Researcher: The aspartate of the His-Pro-Asp motif, the signature of J domains, marks this site on the J domain of Sis1 from Saccharomyces cerevisiae.

The target is: ETKLYDLLGVSPSANEQELKKGYRKAALKYHPDKPTGDTEKFKEISEAFEILNDPQKREIYDQYGLE

The starting minibinder, 94 residues long, is: SRLRRLFRVIAEALAELVEDEENRGLSPEEVVEKLVRAARRRAGDFSPEEVDSLIRRTRGELAFVVEQFREDNGEIPPEELVEEFVDYMADGYQ

In silico complex, binder last:
Amino acid sequence: ETKLYDLLGVSPSANEQELKKGYRKAALKYHPDKPTGDTEKFKEISEAFEILNDPQKREIYDQYGLE
Amino acid sequence: SRLRRLFRVIAEALAELVEDEENRGLSPEEVVEKLVRAARRRAGDFSPEEVDSLIRRTRGELAFVVEQFREDNGEIPPEELVEEFVDYMADGYQ
Repeated sequence: ETKLYDLLGVSPSANEQELKKGYRKAALKYHPDKPTGDTEKFKEISEAFEILNDPQKREIYDQYGLE
Repeated sequence: SRLRRLFRVIAEALAELVEDEENRGLSPEEVVEKLVRAARRRAGDFSPEEVDSLIRRTRGELAFVVEQFREDNGEIPPEELVEEFVDYMADGYQ
């Protein structure tokens, strides 16, 4: 399962810096203030980053997915 | 493009403000409030109205950038963050 990585536009093998860069890009692309923004997508991206940027949560996600 | 040049003016001013220790205690939104004057100093041939208008339209995004810059703890070179900012910010306004 790679859904959260896909939301950030990064590889499942992404290191911490690649995760942060992907997060910044995706968050700004969909930011609610932007004409092309999307509040729901922005929330999904933020939630994905909260999981993937935490080593413990990331390990659980890599092993069990979102269930 | 002219819009990308203006975003660069703004991004460079923002990086300067974030790196200034006098501003460490300010909220991201307060840093953005100081941005108007700092960006005007870098404006070149852009009018004050153009600078003010773009900052006002993008205040939330600019505050987000301040937050990300601070959470990075200086691991990203400032000029690299500016380039990412210009690319990511301009993409939705053309």

How do they meet?

Modeller: Binder helices 3 and 4 cover a target helix bearing Arg24 and Leu28, and the following loop with His31, Asp33 and Lys34. All structures and outcomes here are computed predictions, not laboratory measurements.

Researcher: What does Asp72Asn/Tyr88Glu do in the first round?

Modeller: It comes out ahead in the prediction and becomes the running best. On helix 4, Glu88 gives up tyrosine's contact with target Arg24 but keeps Lys25, Leu28 and a backbone hydrogen bond to Lys34. An acid plausibly suits these basic surroundings. Asn72 loses a marginal contact with target Gln17, and neither mutation can be credited alone.

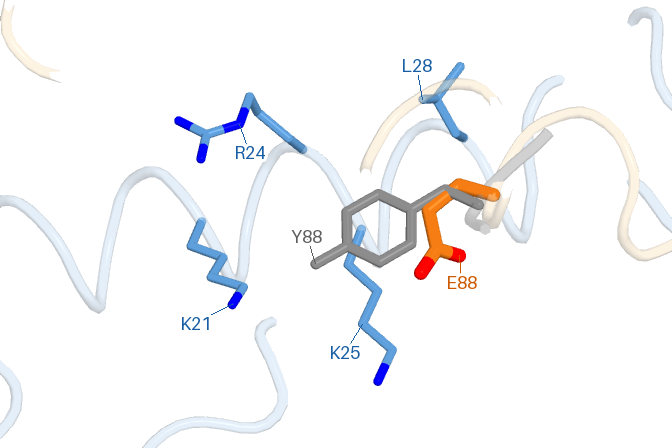
Tyr88Glu, old side chain gray and new orange, with target Lys21, Arg24, Lys25 and Leu28 in blue. Dashes in these pictures mark polar contacts in a single prediction; the text follows the consensus of the predictions, so the two can differ.

Researcher: And adding Ala11Ile?

Modeller: The modelled interface improves, so it is kept too. Neither side chain at this helix 1 position steadily touches the target, and binder Glu75 loses a salt bridge to target Lys20. The contacts don't explain the gain.

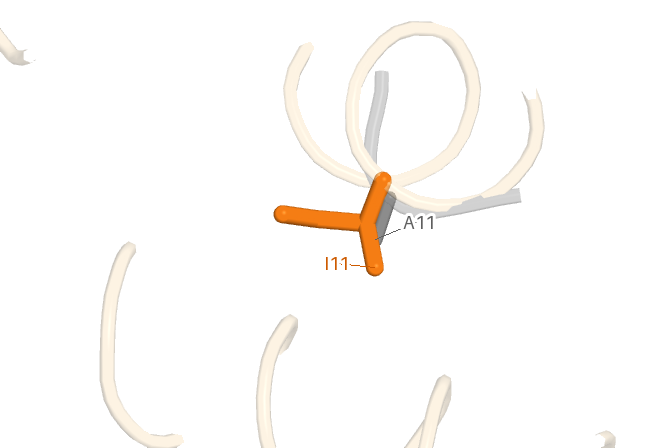
Ala11Ile, with no target residue close enough to draw.

Researcher: What about Glu75Met/Leu81Glu?

Modeller: It scores below the running best. In the binder's loop, Met75 still touches target Gln17 but loses the hydrogen bond. On helix 4, Glu81 only grazes target Arg24, where leucine rested against it. New salt bridges elsewhere apparently don't compensate.

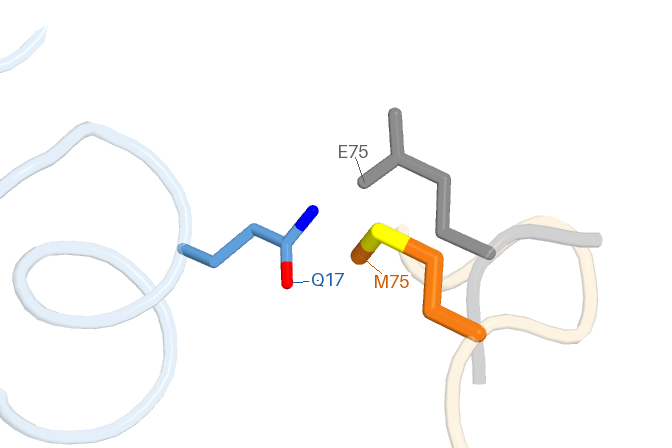
Glu75Met beside target Gln17.

Researcher: How does Arg57Tyr/Glu84Tyr fare?

Modeller: Predicted binding is much weaker. Arg57 hardly reached target Asp33, whereas Glu84 lay against target Lys21 and paired with Arg24. Losing that salt bridge may matter, but the mutant cannot be placed reliably.

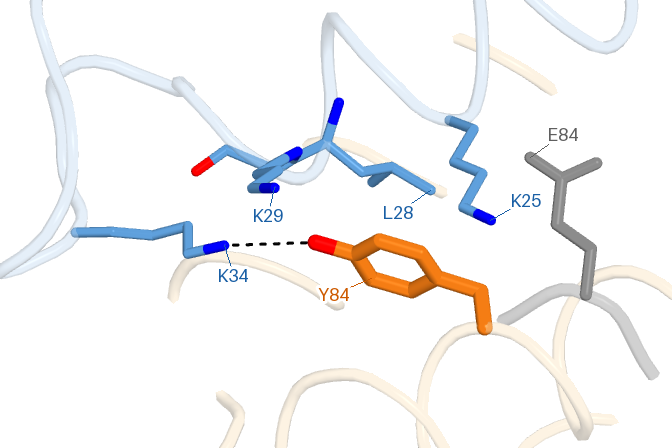
Glu84Tyr, with the old binder overlaid on the new pose, near target Lys25, Leu28, Lys29 and Lys34.

Researcher: And Phe64Ile alone?

Modeller: It is predicted to destabilize the complex greatly. From helix 3, the phenylalanine ring spans target Tyr23, Arg24, Ala27 and Leu28. Isoleucine keeps only Leu28 and picks up target Phe42. A smaller, branched side chain probably cannot cover the surface that the flat ring does.

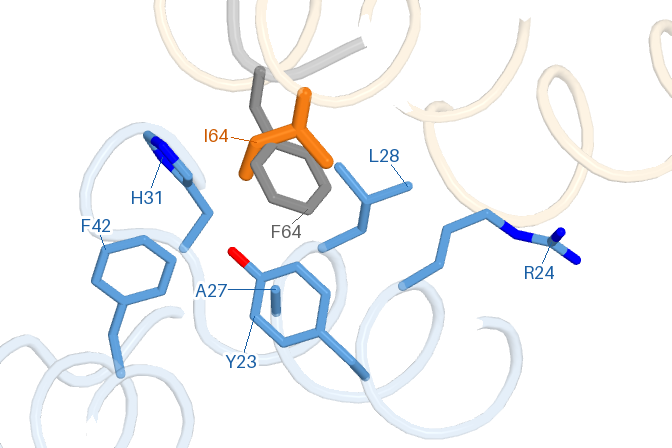
Phe64Ile among target Tyr23, Arg24, Ala27, Leu28, His31 and Phe42.

Researcher: What comes of Thr58Tyr/Phe85Asp/Tyr93Leu?

Modeller: It falls far behind in the prediction, with no trustworthy pose. Thr58 only brushed target Asp33, but Phe85 covered target Arg24 and Leu28, while Tyr93 lay on target Lys34 and Pro35 and hydrogen-bonded to Asp33's backbone. Removing either ring could be costly.

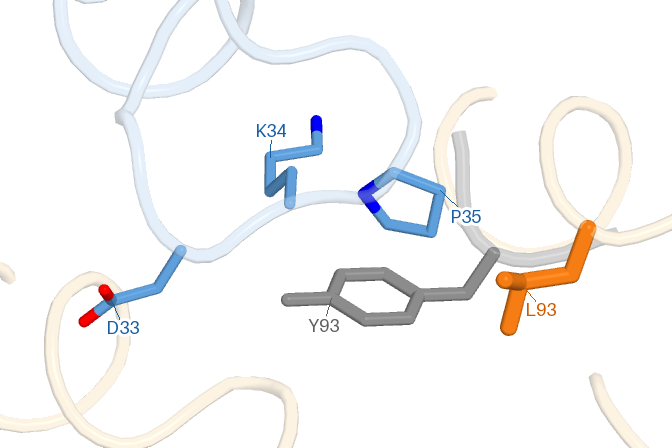
Tyr93Leu beside target Asp33, Lys34 and Pro35.

Researcher: And Phe64Glu/Phe85Asp?

Modeller: That scores far below the running best, and the pose is again uncertain. Both rings contacted target Arg24 and Leu28. Acids might seem good partners for arginine, but this patch probably needs nonpolar cover, and burying charge against leucine is expensive.

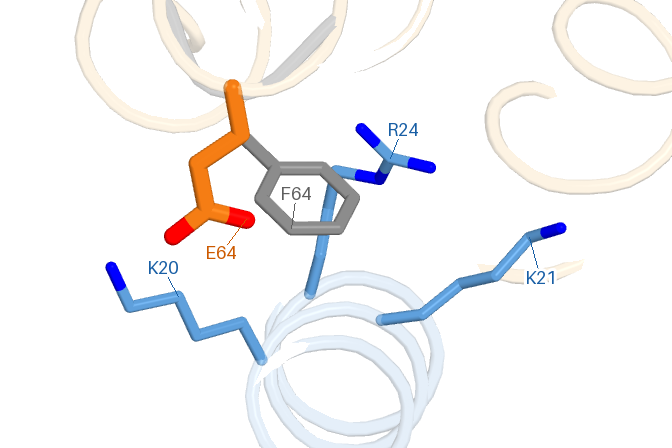
Phe64Glu, with the old binder overlaid on the new pose, near target Lys20, Lys21 and Arg24.

Researcher: What does Glu61Leu/Tyr93Phe do?

Modeller: The modelled interface deteriorates. On helix 3, Leu61 stays against the target loop but loses glutamate's salt bridge to target Lys34 and its contact with Leu28. Phe93 keeps the ring packing but, lacking a hydroxyl, loses the hydrogen bond to target Asp33. Either mutation could contribute.

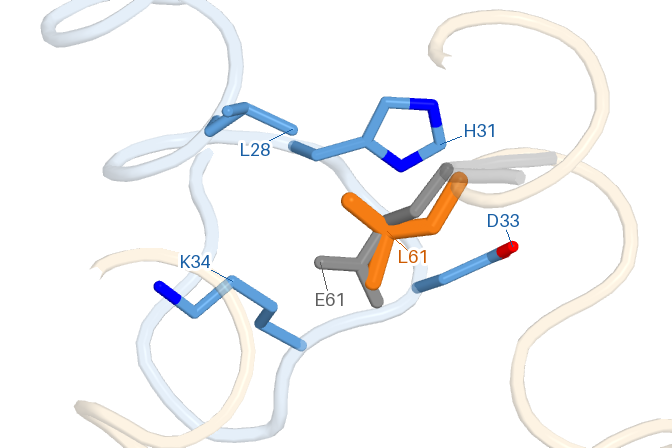
Glu61Leu with target Leu28, His31, Asp33 and Lys34.

Researcher: How about Met89Glu?

Modeller: Predicted binding is far weaker. Met89, on helix 4, touched target Leu28 and made a backbone hydrogen bond to Lys34. Glutamate merely skims target Thr36, and the binder shifts. Charge seems poorly suited here, although it is accepted next door at position 88.

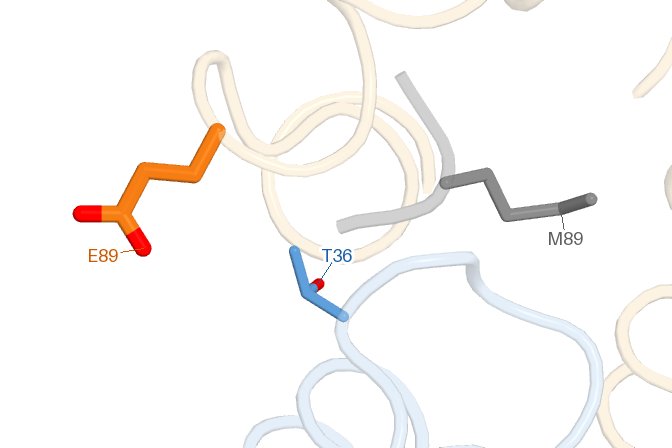
Met89Glu, with the old binder overlaid on the new pose, near target Thr36.

Researcher: And Pro48Asp/Glu61Met/Pro78Val?

Modeller: This is predicted to stabilize the complex, and all three mutations join the running best. Met61 lies against target Leu28, His31, Asp33 and Lys34, keeping the backbone hydrogen bond to Asp33. It gives up a salt bridge but removes a negative charge beside that aspartate, which may help. Positions 48 and 78 make no lasting target contact, though replacing helical prolines could steady the binder.

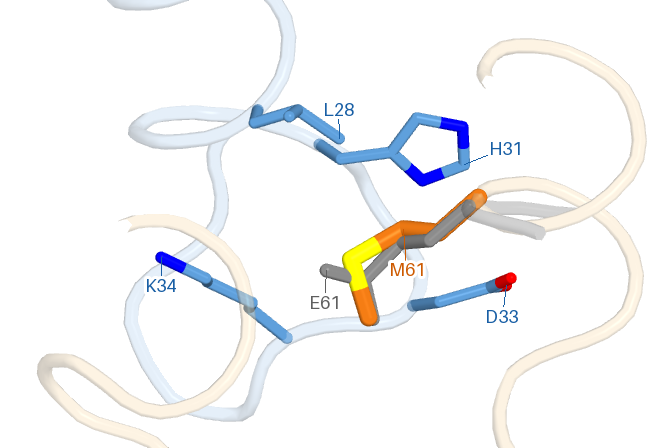
Glu61Met with target Leu28, His31, Asp33 and Lys34.

Researcher: What about Lys34Arg/Met61Leu, which changes the binder's own Lys34?

Modeller: The modelled interface deteriorates sharply. Binder position 34, on helix 2, has no steady target contact either way. Leu61 loses target Leu28, as does binder Met89, while binder Phe64 and Glu88 lose target Arg24 and Lys25, respectively. Branched leucine may fit less well than flexible methionine, though the arginine could share the blame.

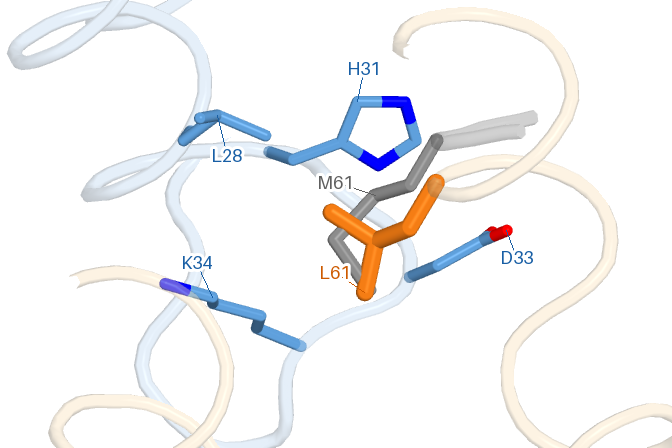
Met61Leu with target Leu28, His31, Asp33 and Lys34.

Researcher: And Met61Leu/Tyr93Phe?

Modeller: It comes out behind in the prediction. Here Leu61 keeps target Leu28 but loses Lys34, and Phe93 packs as tyrosine did. In all three Leu61 rounds, binder Phe64 loses target Arg24 and binder Met89 loses target Leu28. That suggests leucine unsettles nearby packing, though none of them isolates it.

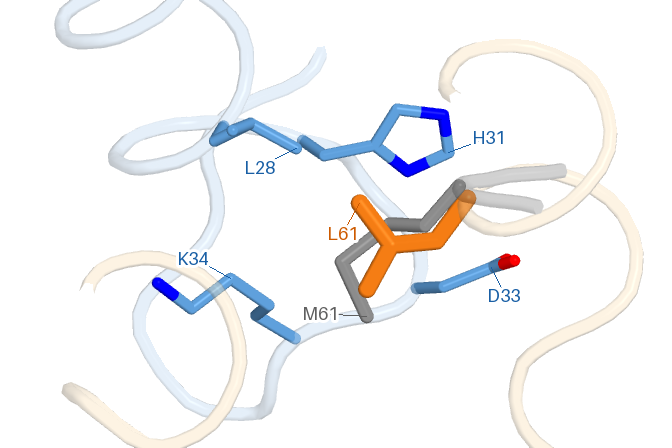
Met61Leu beside target Leu28, His31, Asp33 and Lys34.

Researcher: How does Arg59Asn/Gly60Arg/Gln68Tyr fare?

Modeller: It scores far below the running best. Arg60 replaces glycine's backbone hydrogen bond to target Asp33 with a salt bridge, and Asn59 loses a faint contact there. Tyr68 adds hydrogen bonds to the target backbone at Lys20 and Arg24. However, binder Met61 loses target Leu28 and Asp33, so the added bulk may displace helix 3.

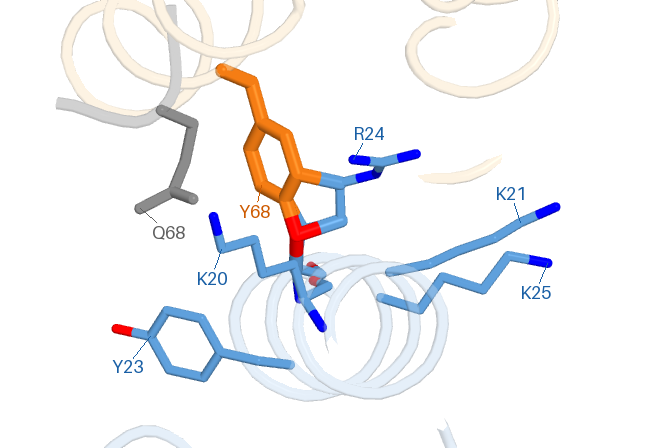
Gln68Tyr with target Lys20, Lys21, Tyr23, Arg24 and Lys25.

Researcher: And Arg59Pro/Glu71Met/Glu88Asp?

Modeller: Predicted binding is essentially unchanged, so the running best stands. Pro59, like arginine, only brushes target Asp33. Met71 settles against target Lys20 and Phe49, where glutamate scarcely reached Lys20. Asp88 keeps glutamate's contacts and adds a salt bridge to target Lys25. The extra contacts bring no net gain.

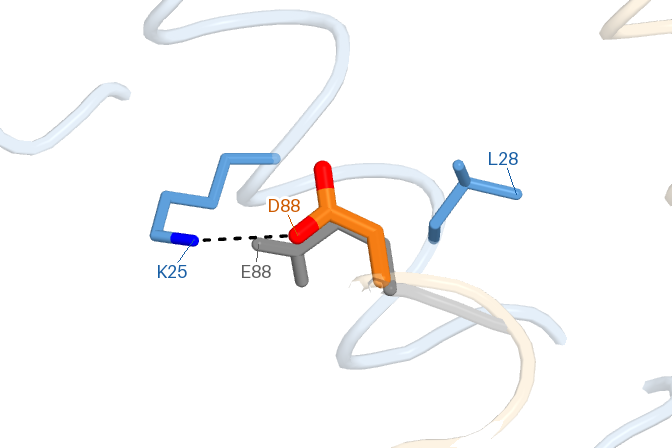
Glu88Asp beside target Lys25 and Leu28.

Researcher: Which design is best overall?

Modeller: The one carrying Ala11Ile/Pro48Asp/Glu61Met/Asp72Asn/Pro78Val/Tyr88Glu. It scores far above the start, with a confidently predicted interface.

Its sequence is: SRLRRLFRVIIEALAELVEDEENRGLSPEEVVEKLVRAARRRAGDFSDEEVDSLIRRTRGMLAFVVEQFRENNGEIPVEELVEEFVDEMADGYQ

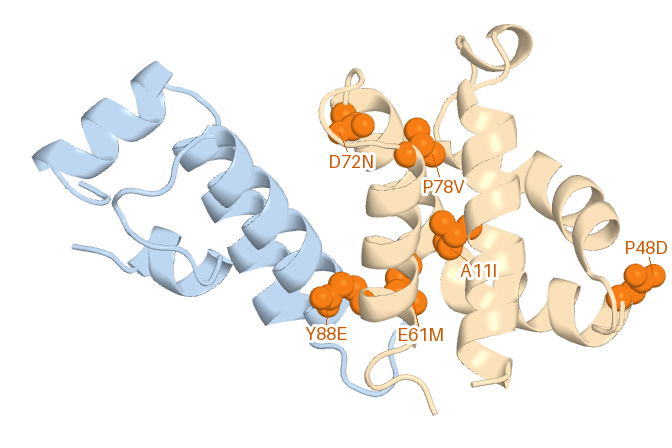
The final complex, target pale blue and binder pale orange, with side chains that differ from the start as orange spheres.

Researcher: So what does this target want from a binder?

Modeller: The predictions favor nonpolar cover over target Arg24 and Leu28. The clearest cases are the binder's aromatic Phe64 and hydrophobic Met89. Evidence from combined mutations also supports Phe85, and flexible Met61, small Gly60 and aromatic Tyr93 against the target loop. Around that core, the favored design has acids: Glu75 by target Gln17, Glu84 by Arg24 and Glu88 by Lys25. The predictions argue against charge at binder positions 64, 85 and 89, isoleucine at 64, probably leucine at 61, and new salt bridges gained at the expense of core packing.